# Designing a minibinder against a JAB domain-containing protein from Flavobacteriaceae

Target sequence: MKILKSRLREIQAKYKTVKDVNNACIHSSKDVANYFRRIFPVELDDRESMVVLYLNNSNTTVGYSIAGIGGITSTVVDVRLILRDGLLTGSTSMIICHNHPSGSLKPSQADLNLTKKVKTAAKVMDITLLDSLILTEDSYYSFADEGKL

Starting binder: DWFDELEREGSREGRRYLRSLSPRARRNFRGFLRFIEDEFEEVGVSRRDRRSVFARIKRIASRASGRDLREVMLDILLEPELDRVLERYRRARS

Predicted starting complex, target first:
Amino acid sequence: MKILKSRLREIQAKYKTVKDVNNACIHSSKDVANYFRRIFPVELDDRESMVVLYLNNSNTTVGYSIAGIGGITSTVVDVRLILRDGLLTGSTSMIICHNHPSGSLKPSQADLNLTKKVKTAAKVMDITLLDSLILTEDSYYSFADEGKL
Amino acid sequence: DWFDELEREGSREGRRYLRSLSPRARRNFRGFLRFIEDEFEEVGVSRRDRRSVFARIKRIASRASGRDLREVMLDILLEPELDRVLERYRRARS
Repeated sequence: MKILKSRLREIQAKYKTVKDVNNACIHSSKDVANYFRRIFPVELDDRESMVVLYLNNSNTTVGYSIAGIGGITSTVVDVRLILRDGLLTGSTSMIICHNHPSGSLKPSQADLNLTKKVKTAAKVMDITLLDSLILTEDSYYSFADEGKL
Repeated sequence: DWFDELEREGSREGRRYLRSLSPRARRNFRGFLRFIEDEFEEVGVSRRDRRSVFARIKRIASRASGRDLREVMLDILLEPELDRVLERYRRARS
């Protein structure tokens, strides 16, 4: 791997093994929602964050990254960095996931816009956005399951 | 758009690289450069700073011979000037 210099975001990403979480082959939105619960960096009812899961051609996870940890109203996400990590990992697909501390499963307009932006941007790199999920403590919403992807 | 500018203003080697791309890869690279332009428009990046980043993209393209487009796009995303410009303007707007 090549190490970037000059700025923190210029340092090339490195894998770190996550203790007690194995790679998995993903078969359903419910399975992936439960997988995300194990790797989220925040309590789901506290504040918003976004996690991106990267997968290979066999729908097997290769890694994840934390795309943002936001304030009490929204999460600021740099789509450029999501795409960078997709390319760095050699991934062919990805799943994005963010939480709603309020417990609402309804996508906001910002959620819709972000999902479309990621889908469109990934496609030009031949990376497929397989789903966008909203997590709450008790449930999840899947854009793919609801026909919103 | 920046793809058309690369075809007009790029080095001989950069223009050769663009011509070597499949129709699908050319479409993808145009969409990728458009994504970057849209990011700049969203935060109001100046013409001077856009030109600075574009000069770096031209340099990357001039060295791209024989390289897979995904690797070239990654080099562009890792370009320090791109990161510097976007972070500067996003910070100024917060």

Nothing here is measured: all structures and effects on binding are computed predictions.

## Trial 1

With the binder swaps R24S, F35L and L78V, predicted affinity is far lower than for the starting design. Binder Phe35 lies against the target's Val79, Arg80, Leu83 and Ala121, whereas leucine keeps only Ala121, suggesting that this patch needs a broad side chain. Ser24 also gives up the salt bridge to target Asp126. Val78 still touches target Arg84 and reaches Ile11 as the pose shifts. The starting design remains the parent, the best so far.

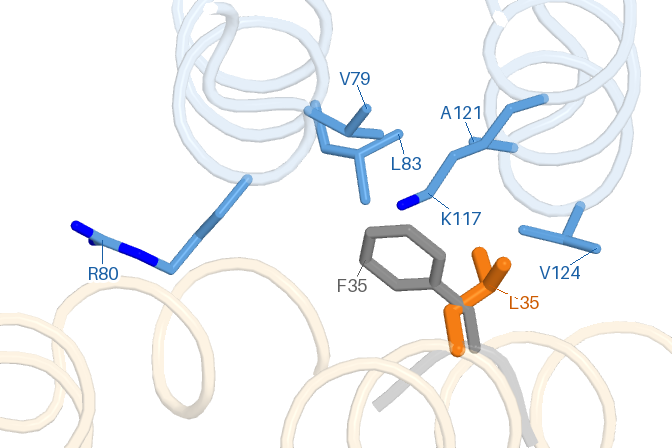
F35L by target Val79, Arg80, Leu83 and Ala121, with the old side chain gray, the new one orange and target residues blue. Only one of the repeated predictions is pictured each time, with dashes for its possible hydrogen bonds; only those that persist from model to model count as bonds in the text.

## Trial 2

M73Y, L78E and S94Q together are predicted to boost binding, and all are carried forward. Binder Tyr73 keeps methionine's packing on target Met125, adds Leu87 and hydrogen-bonds to the backbone of Val124. A ring with a hydroxyl plausibly suits this mix of nonpolar surface and accessible backbone, though its contribution is not isolated. Binder Glu78 rests on target Arg84 as leucine did, and Gln94 makes no lasting contact. The gain comes despite binder Asn28 losing its hydrogen bond to target Asp126.

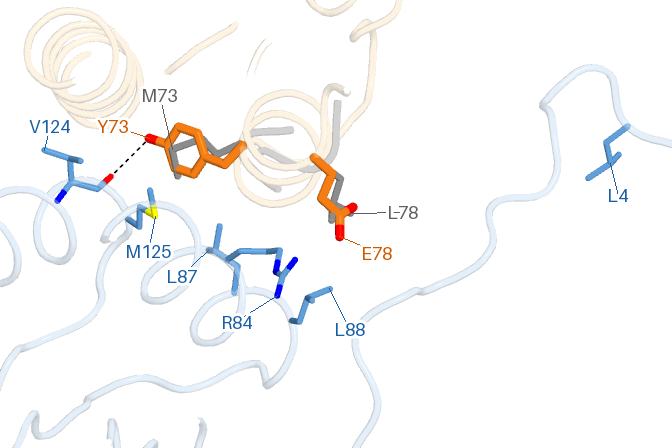
M73Y and L78E near target Arg84, Leu87, Val124 and Met125.

## Trial 3

A variant with F32Y, E78L and R90K scores far below the parent and is dropped. The swapped residues keep their partners: Tyr32 meets target Met125, Leu78 meets Arg84, and Lys90 forms a salt bridge with Asp78. Nearby, binder Leu77 and Leu82 lose their packing on target Leu83 and Arg80, respectively, but the contacts do not fully explain so large a fall.

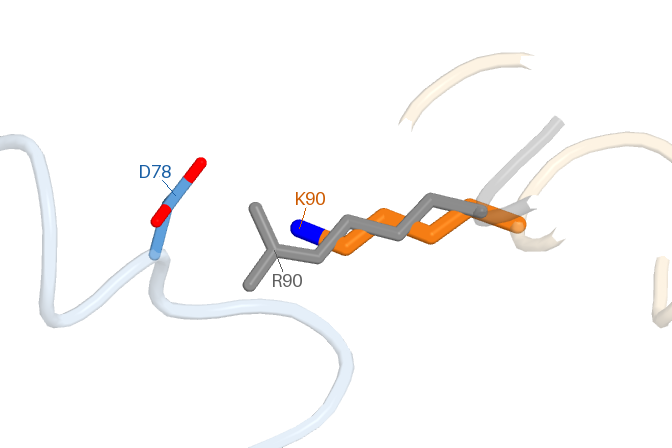
R90K beside target Asp78.

## Trial 4

R24N, N28F and D83Y give a design predicted to bind far worse, so the parent stays. No reliable pose emerges, leaving only the old contacts to interpret. Binder Arg24 and Asp83 pair with target Asp126 and Arg80, and neutral replacements cannot supply those salt bridges. Position 28, which touches target Val124, must also accommodate a much larger side chain.

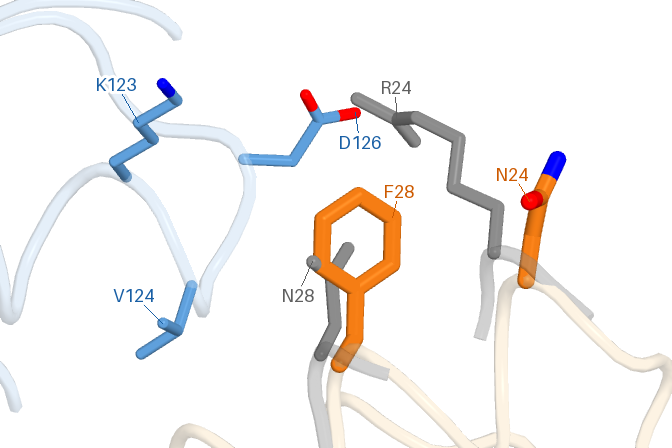
N28F and R24N near target Lys123, Val124 and Asp126.

## Trial 5

Predicted affinity is higher with L86M, E87R and R93A, making this the new parent. Binder Met86 preserves the packing on target Arg80, and Ala93 grazes Thr75. Arg87 has no stable partner, but replacing Glu87 removes a negative charge near target Asp78, which may relieve repulsion.

Unchanged residues also settle differently. Binder Glu42 gains a hydrogen bond to target Ser74, and Arg70 gains one to the Met125 backbone. In this design, binder Arg90 and Gln94 both bond to the backbone of the target loop around Thr75.

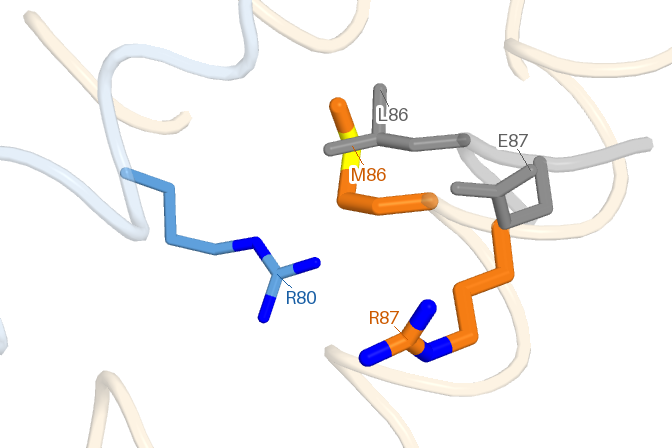
L86M and E87R with target Arg80.

## Trial 6

Combining F35I, R90K and Q94W is predicted to diminish binding sharply, and none is kept. Like leucine earlier, binder Ile35 holds only target Ala121. Binder Arg90 bonds to the backbone of target Ser74, Thr75 and Val77 and forms a salt bridge with Asp78. Lysine retains just the Thr75 and Val77 bonds, probably because its amine cannot span as many partners as arginine's guanidinium group. Trp94 trades a hydrogen bond to target Thr75 for a faint touch on Val76.

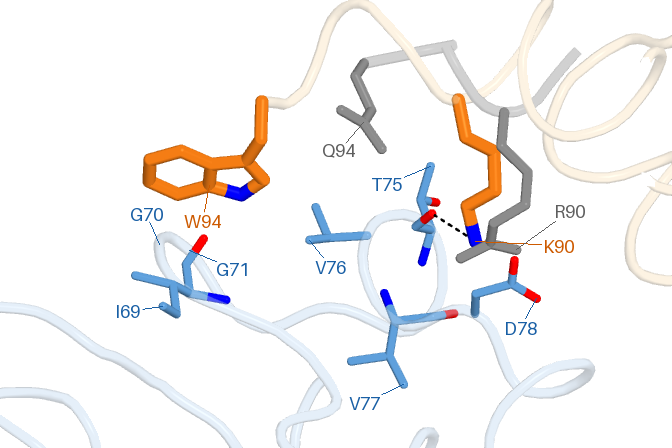
R90K and Q94W by target Thr75, Val76, Val77 and Asp78.

## Trial 7

The E39S, D83P and Q94E variant is predicted to bind much worse and is discarded. Ser39 and Pro83 forfeit salt bridges to target Lys117 and Arg80, respectively, while Glu94 lets go of Thr75. Proline may also distort its helix, which would fit binder Met86 losing contact with target Arg80. Removing Glu39's charge from the vicinity of target Asp78 evidently does not compensate.

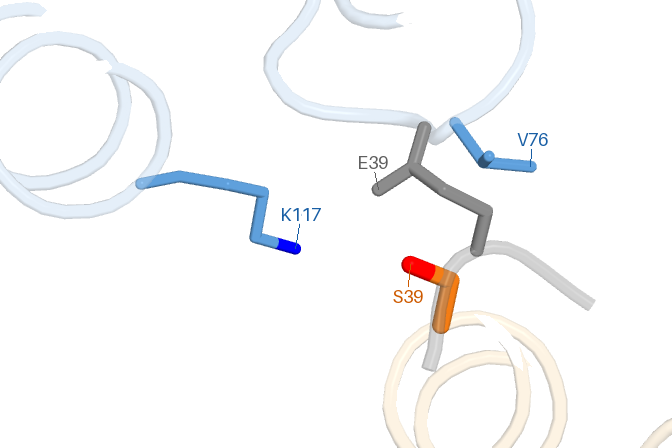
E39S near target Val76 and Lys117.

## Trial 8

R12P, R24K and R34Q leave predicted affinity essentially unchanged, and the parent is retained. Binder positions 12 and 34 have no persistent target contact before or after. Lys24 preserves the salt bridge to target Asp126, so either positive side chain appears adequate for this simple charge pair.

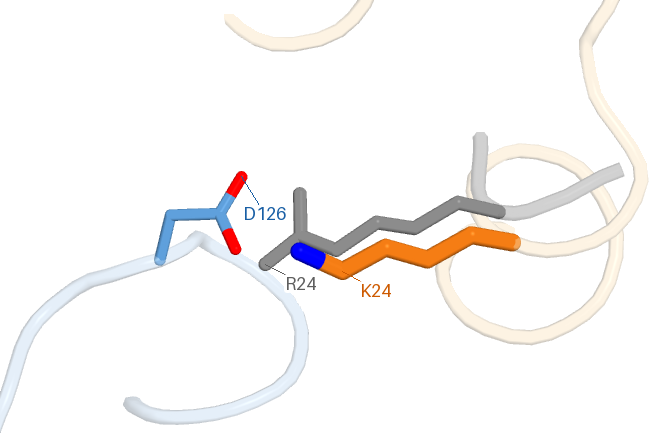
R24K beside target Asp126.

## Trial 9

With D83H, R90N and A93L, the design scores below the parent and is set aside. Binder His83 offers target Arg80 a hydrogen bond in place of a salt bridge. Asn90, shorter and uncharged, loses all of arginine's contacts with the target loop, and binder Gln94 loses its bond to Thr75. Leu93 gains packing on target Asp78, apparently a poor exchange for those polar interactions.

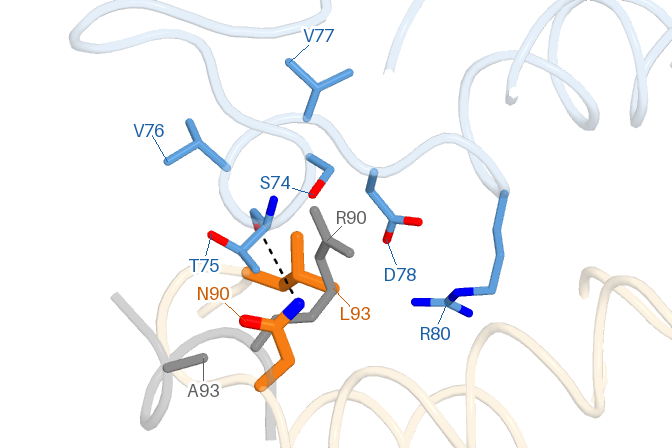
R90N and A93L near target Ser74 through Asp78 and Arg80.

## Trial 10

Predicted affinity is much lower for Y73N, L74I and R90S, which are not adopted. The binding mode is uncertain, so new contacts cannot be assigned. In the parent, Tyr73 covers target Val124 and Met125, Leu74 sits on Leu87 and Leu88, and Arg90 grips the Thr75 loop. Shrinking two of these side chains and reshaping the other probably weakens both regions at once.

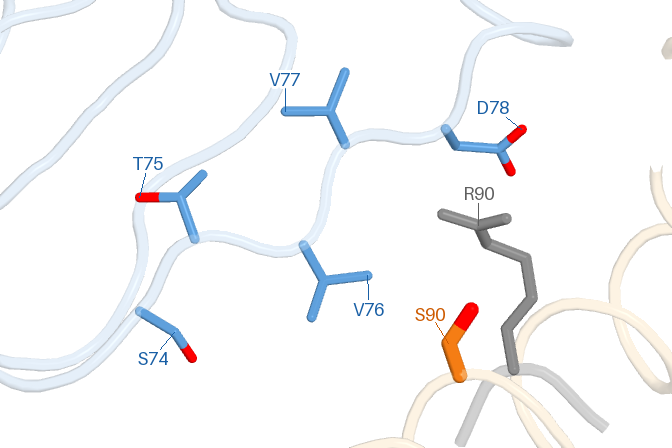
R90S by target Ser74 through Asp78.

## Trial 11

F35T, R70K and D83E are predicted to diminish binding greatly, leaving the parent in place. Small, polar Thr35 only brushes target Ala121. Lys70 still lies against target Leu87 but loses the hydrogen bond to the Met125 backbone. Glu83 packs on target Arg80 without the salt bridge, suggesting that side-chain length matters here as well as charge.

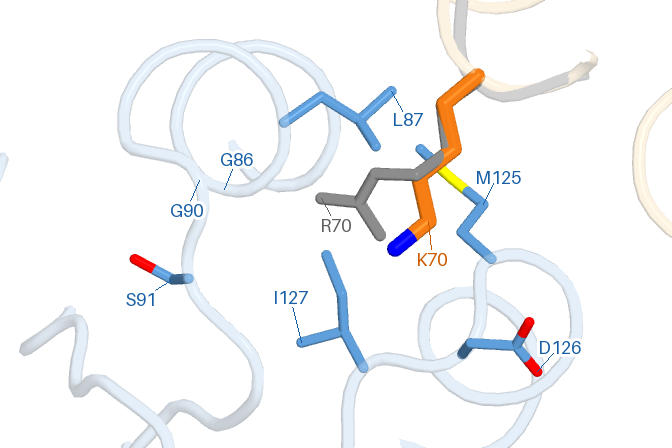
R70K near target Leu87, Ser91 and Met125.

## Trial 12

The design carrying G31E, F32W and L82N scores far below the parent and goes no further. Binder Glu31 and Trp32 both add packing on target Val124, while Asn82 replaces packing on Arg80 with a hydrogen bond. Meanwhile, binder Arg70 loses its bond to target Met125, Leu77 leaves Leu83, and Asp83 loses its salt bridge to Arg80. The added bulk may push the binder out of its close fit, although the polar swap at 82 could also be responsible.

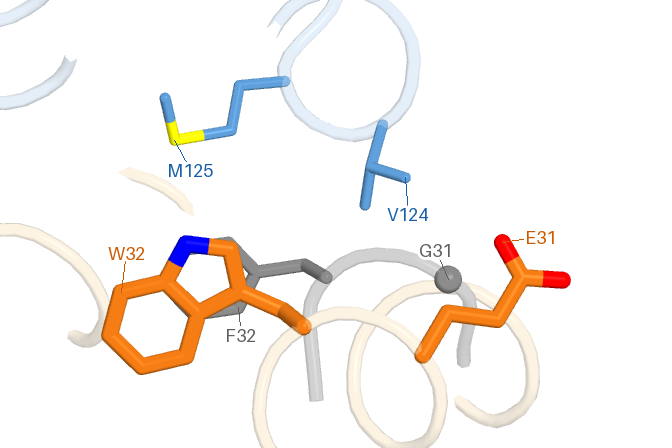
F32W and G31E against target Val124 and Met125.

## Trial 13

R70E, Y73K and R90N yield far lower predicted affinity, and the parent stands. The complex has no dependable pose. Glu70 removes the side chain that bonds to the target's Met125 backbone, and Lys73 puts a charge where a ring covered Val124 and Met125. Since Asn90 still allowed a pose in trial 9, the other swaps likely contribute to the loss.

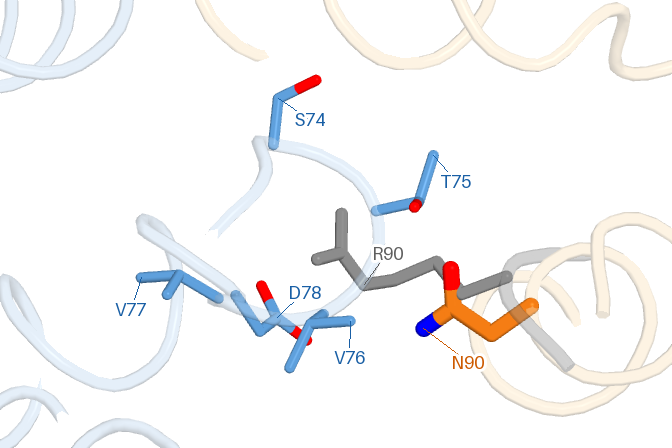
R90N overlaid on the parent's pose, by target Ser74 through Asp78.

## Trial 14

After E39K, Y73P and E79Y, the binder is predicted to bind far worse, so these swaps are dropped. Its placement is again unresolved. Lys39 would face target Lys117 with a like charge instead of a salt bridge. Pro73 removes tyrosine's ring and hydroxyl and may kink its helix. Binder position 79, in a loop, has no regular target contact in the parent.

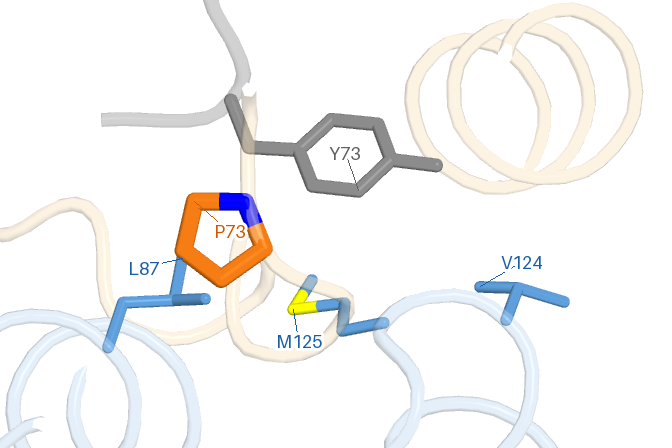
Y73P overlaid on the parent's pose, near target Leu87, Val124 and Met125.

## Trial 15

N28Q, R70Q and R90F score below the parent and are not kept. Binder Gln28 gains hydrogen bonds to target Asp126 and the Val124 backbone, and Gln70 preserves arginine's contacts. Position 90 is therefore the likeliest cause: phenylalanine packs on target Thr75, Val77 and Asp78 but cannot supply arginine's hydrogen bonds or salt bridge. Binder Gln94 also loses its bond to target Thr75.

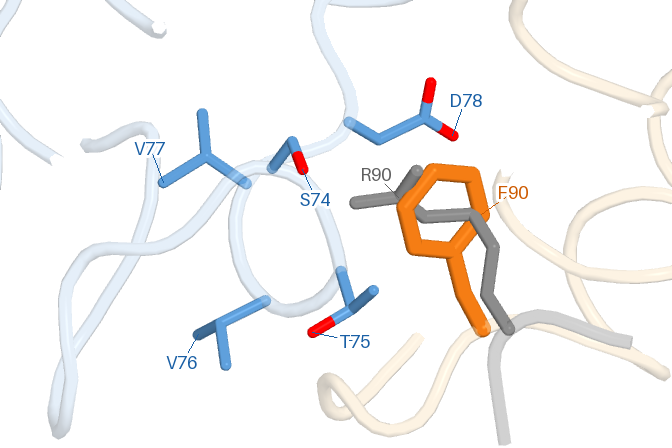
R90F beside target Ser74 through Asp78.

## What the predictions favor

The best design comes from trial 5 and carries M73Y, L78E, L86M, E87R, R93A and S94Q. It has a confidently modelled interface and is predicted to bind far better than the start.

Final binder: DWFDELEREGSREGRRYLRSLSPRARRNFRGFLRFIEDEFEEVGVSRRDRRSVFARIKRIASRASGRDLREVYLDILEEPELDRVMRRYRRAAQ

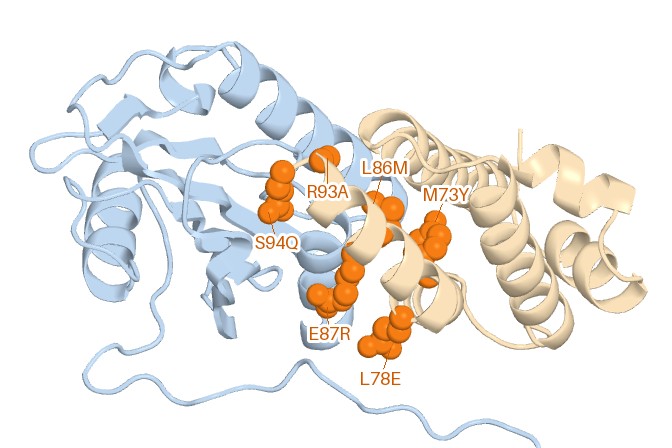
The final complex, with the target pale blue, the binder pale orange and side chains that differ from the start as orange spheres.

Because swaps come in groups, preferences at individual positions are inferences. On the target's helices, the predictions favor large nonpolar side chains: binder Phe35 over Val79, Arg80, Leu83 and Ala121, Phe32 and Tyr73 at Met125, Leu74 at Leu87 and Leu88, and Leu77, Leu82 and Met86 around Arg80.

The target's Ser74 to Asp78 loop appears to want arginine at binder position 90, supported by Gln94, with no acidic residue at 87. Other favored charge pairs are binder Asp83 with target Arg80, Glu39 and Glu42 with Lys117, and arginine or lysine at 24 with Asp126. At binder position 70, arginine or glutamine can reach the target's Met125 backbone.

The predictions argue against smaller residues at binder position 35, extra bulk at 32, proline in the contacting helices, asparagine or lysine at 73, and replacing Asp83 or Arg90, even with a residue of the same charge.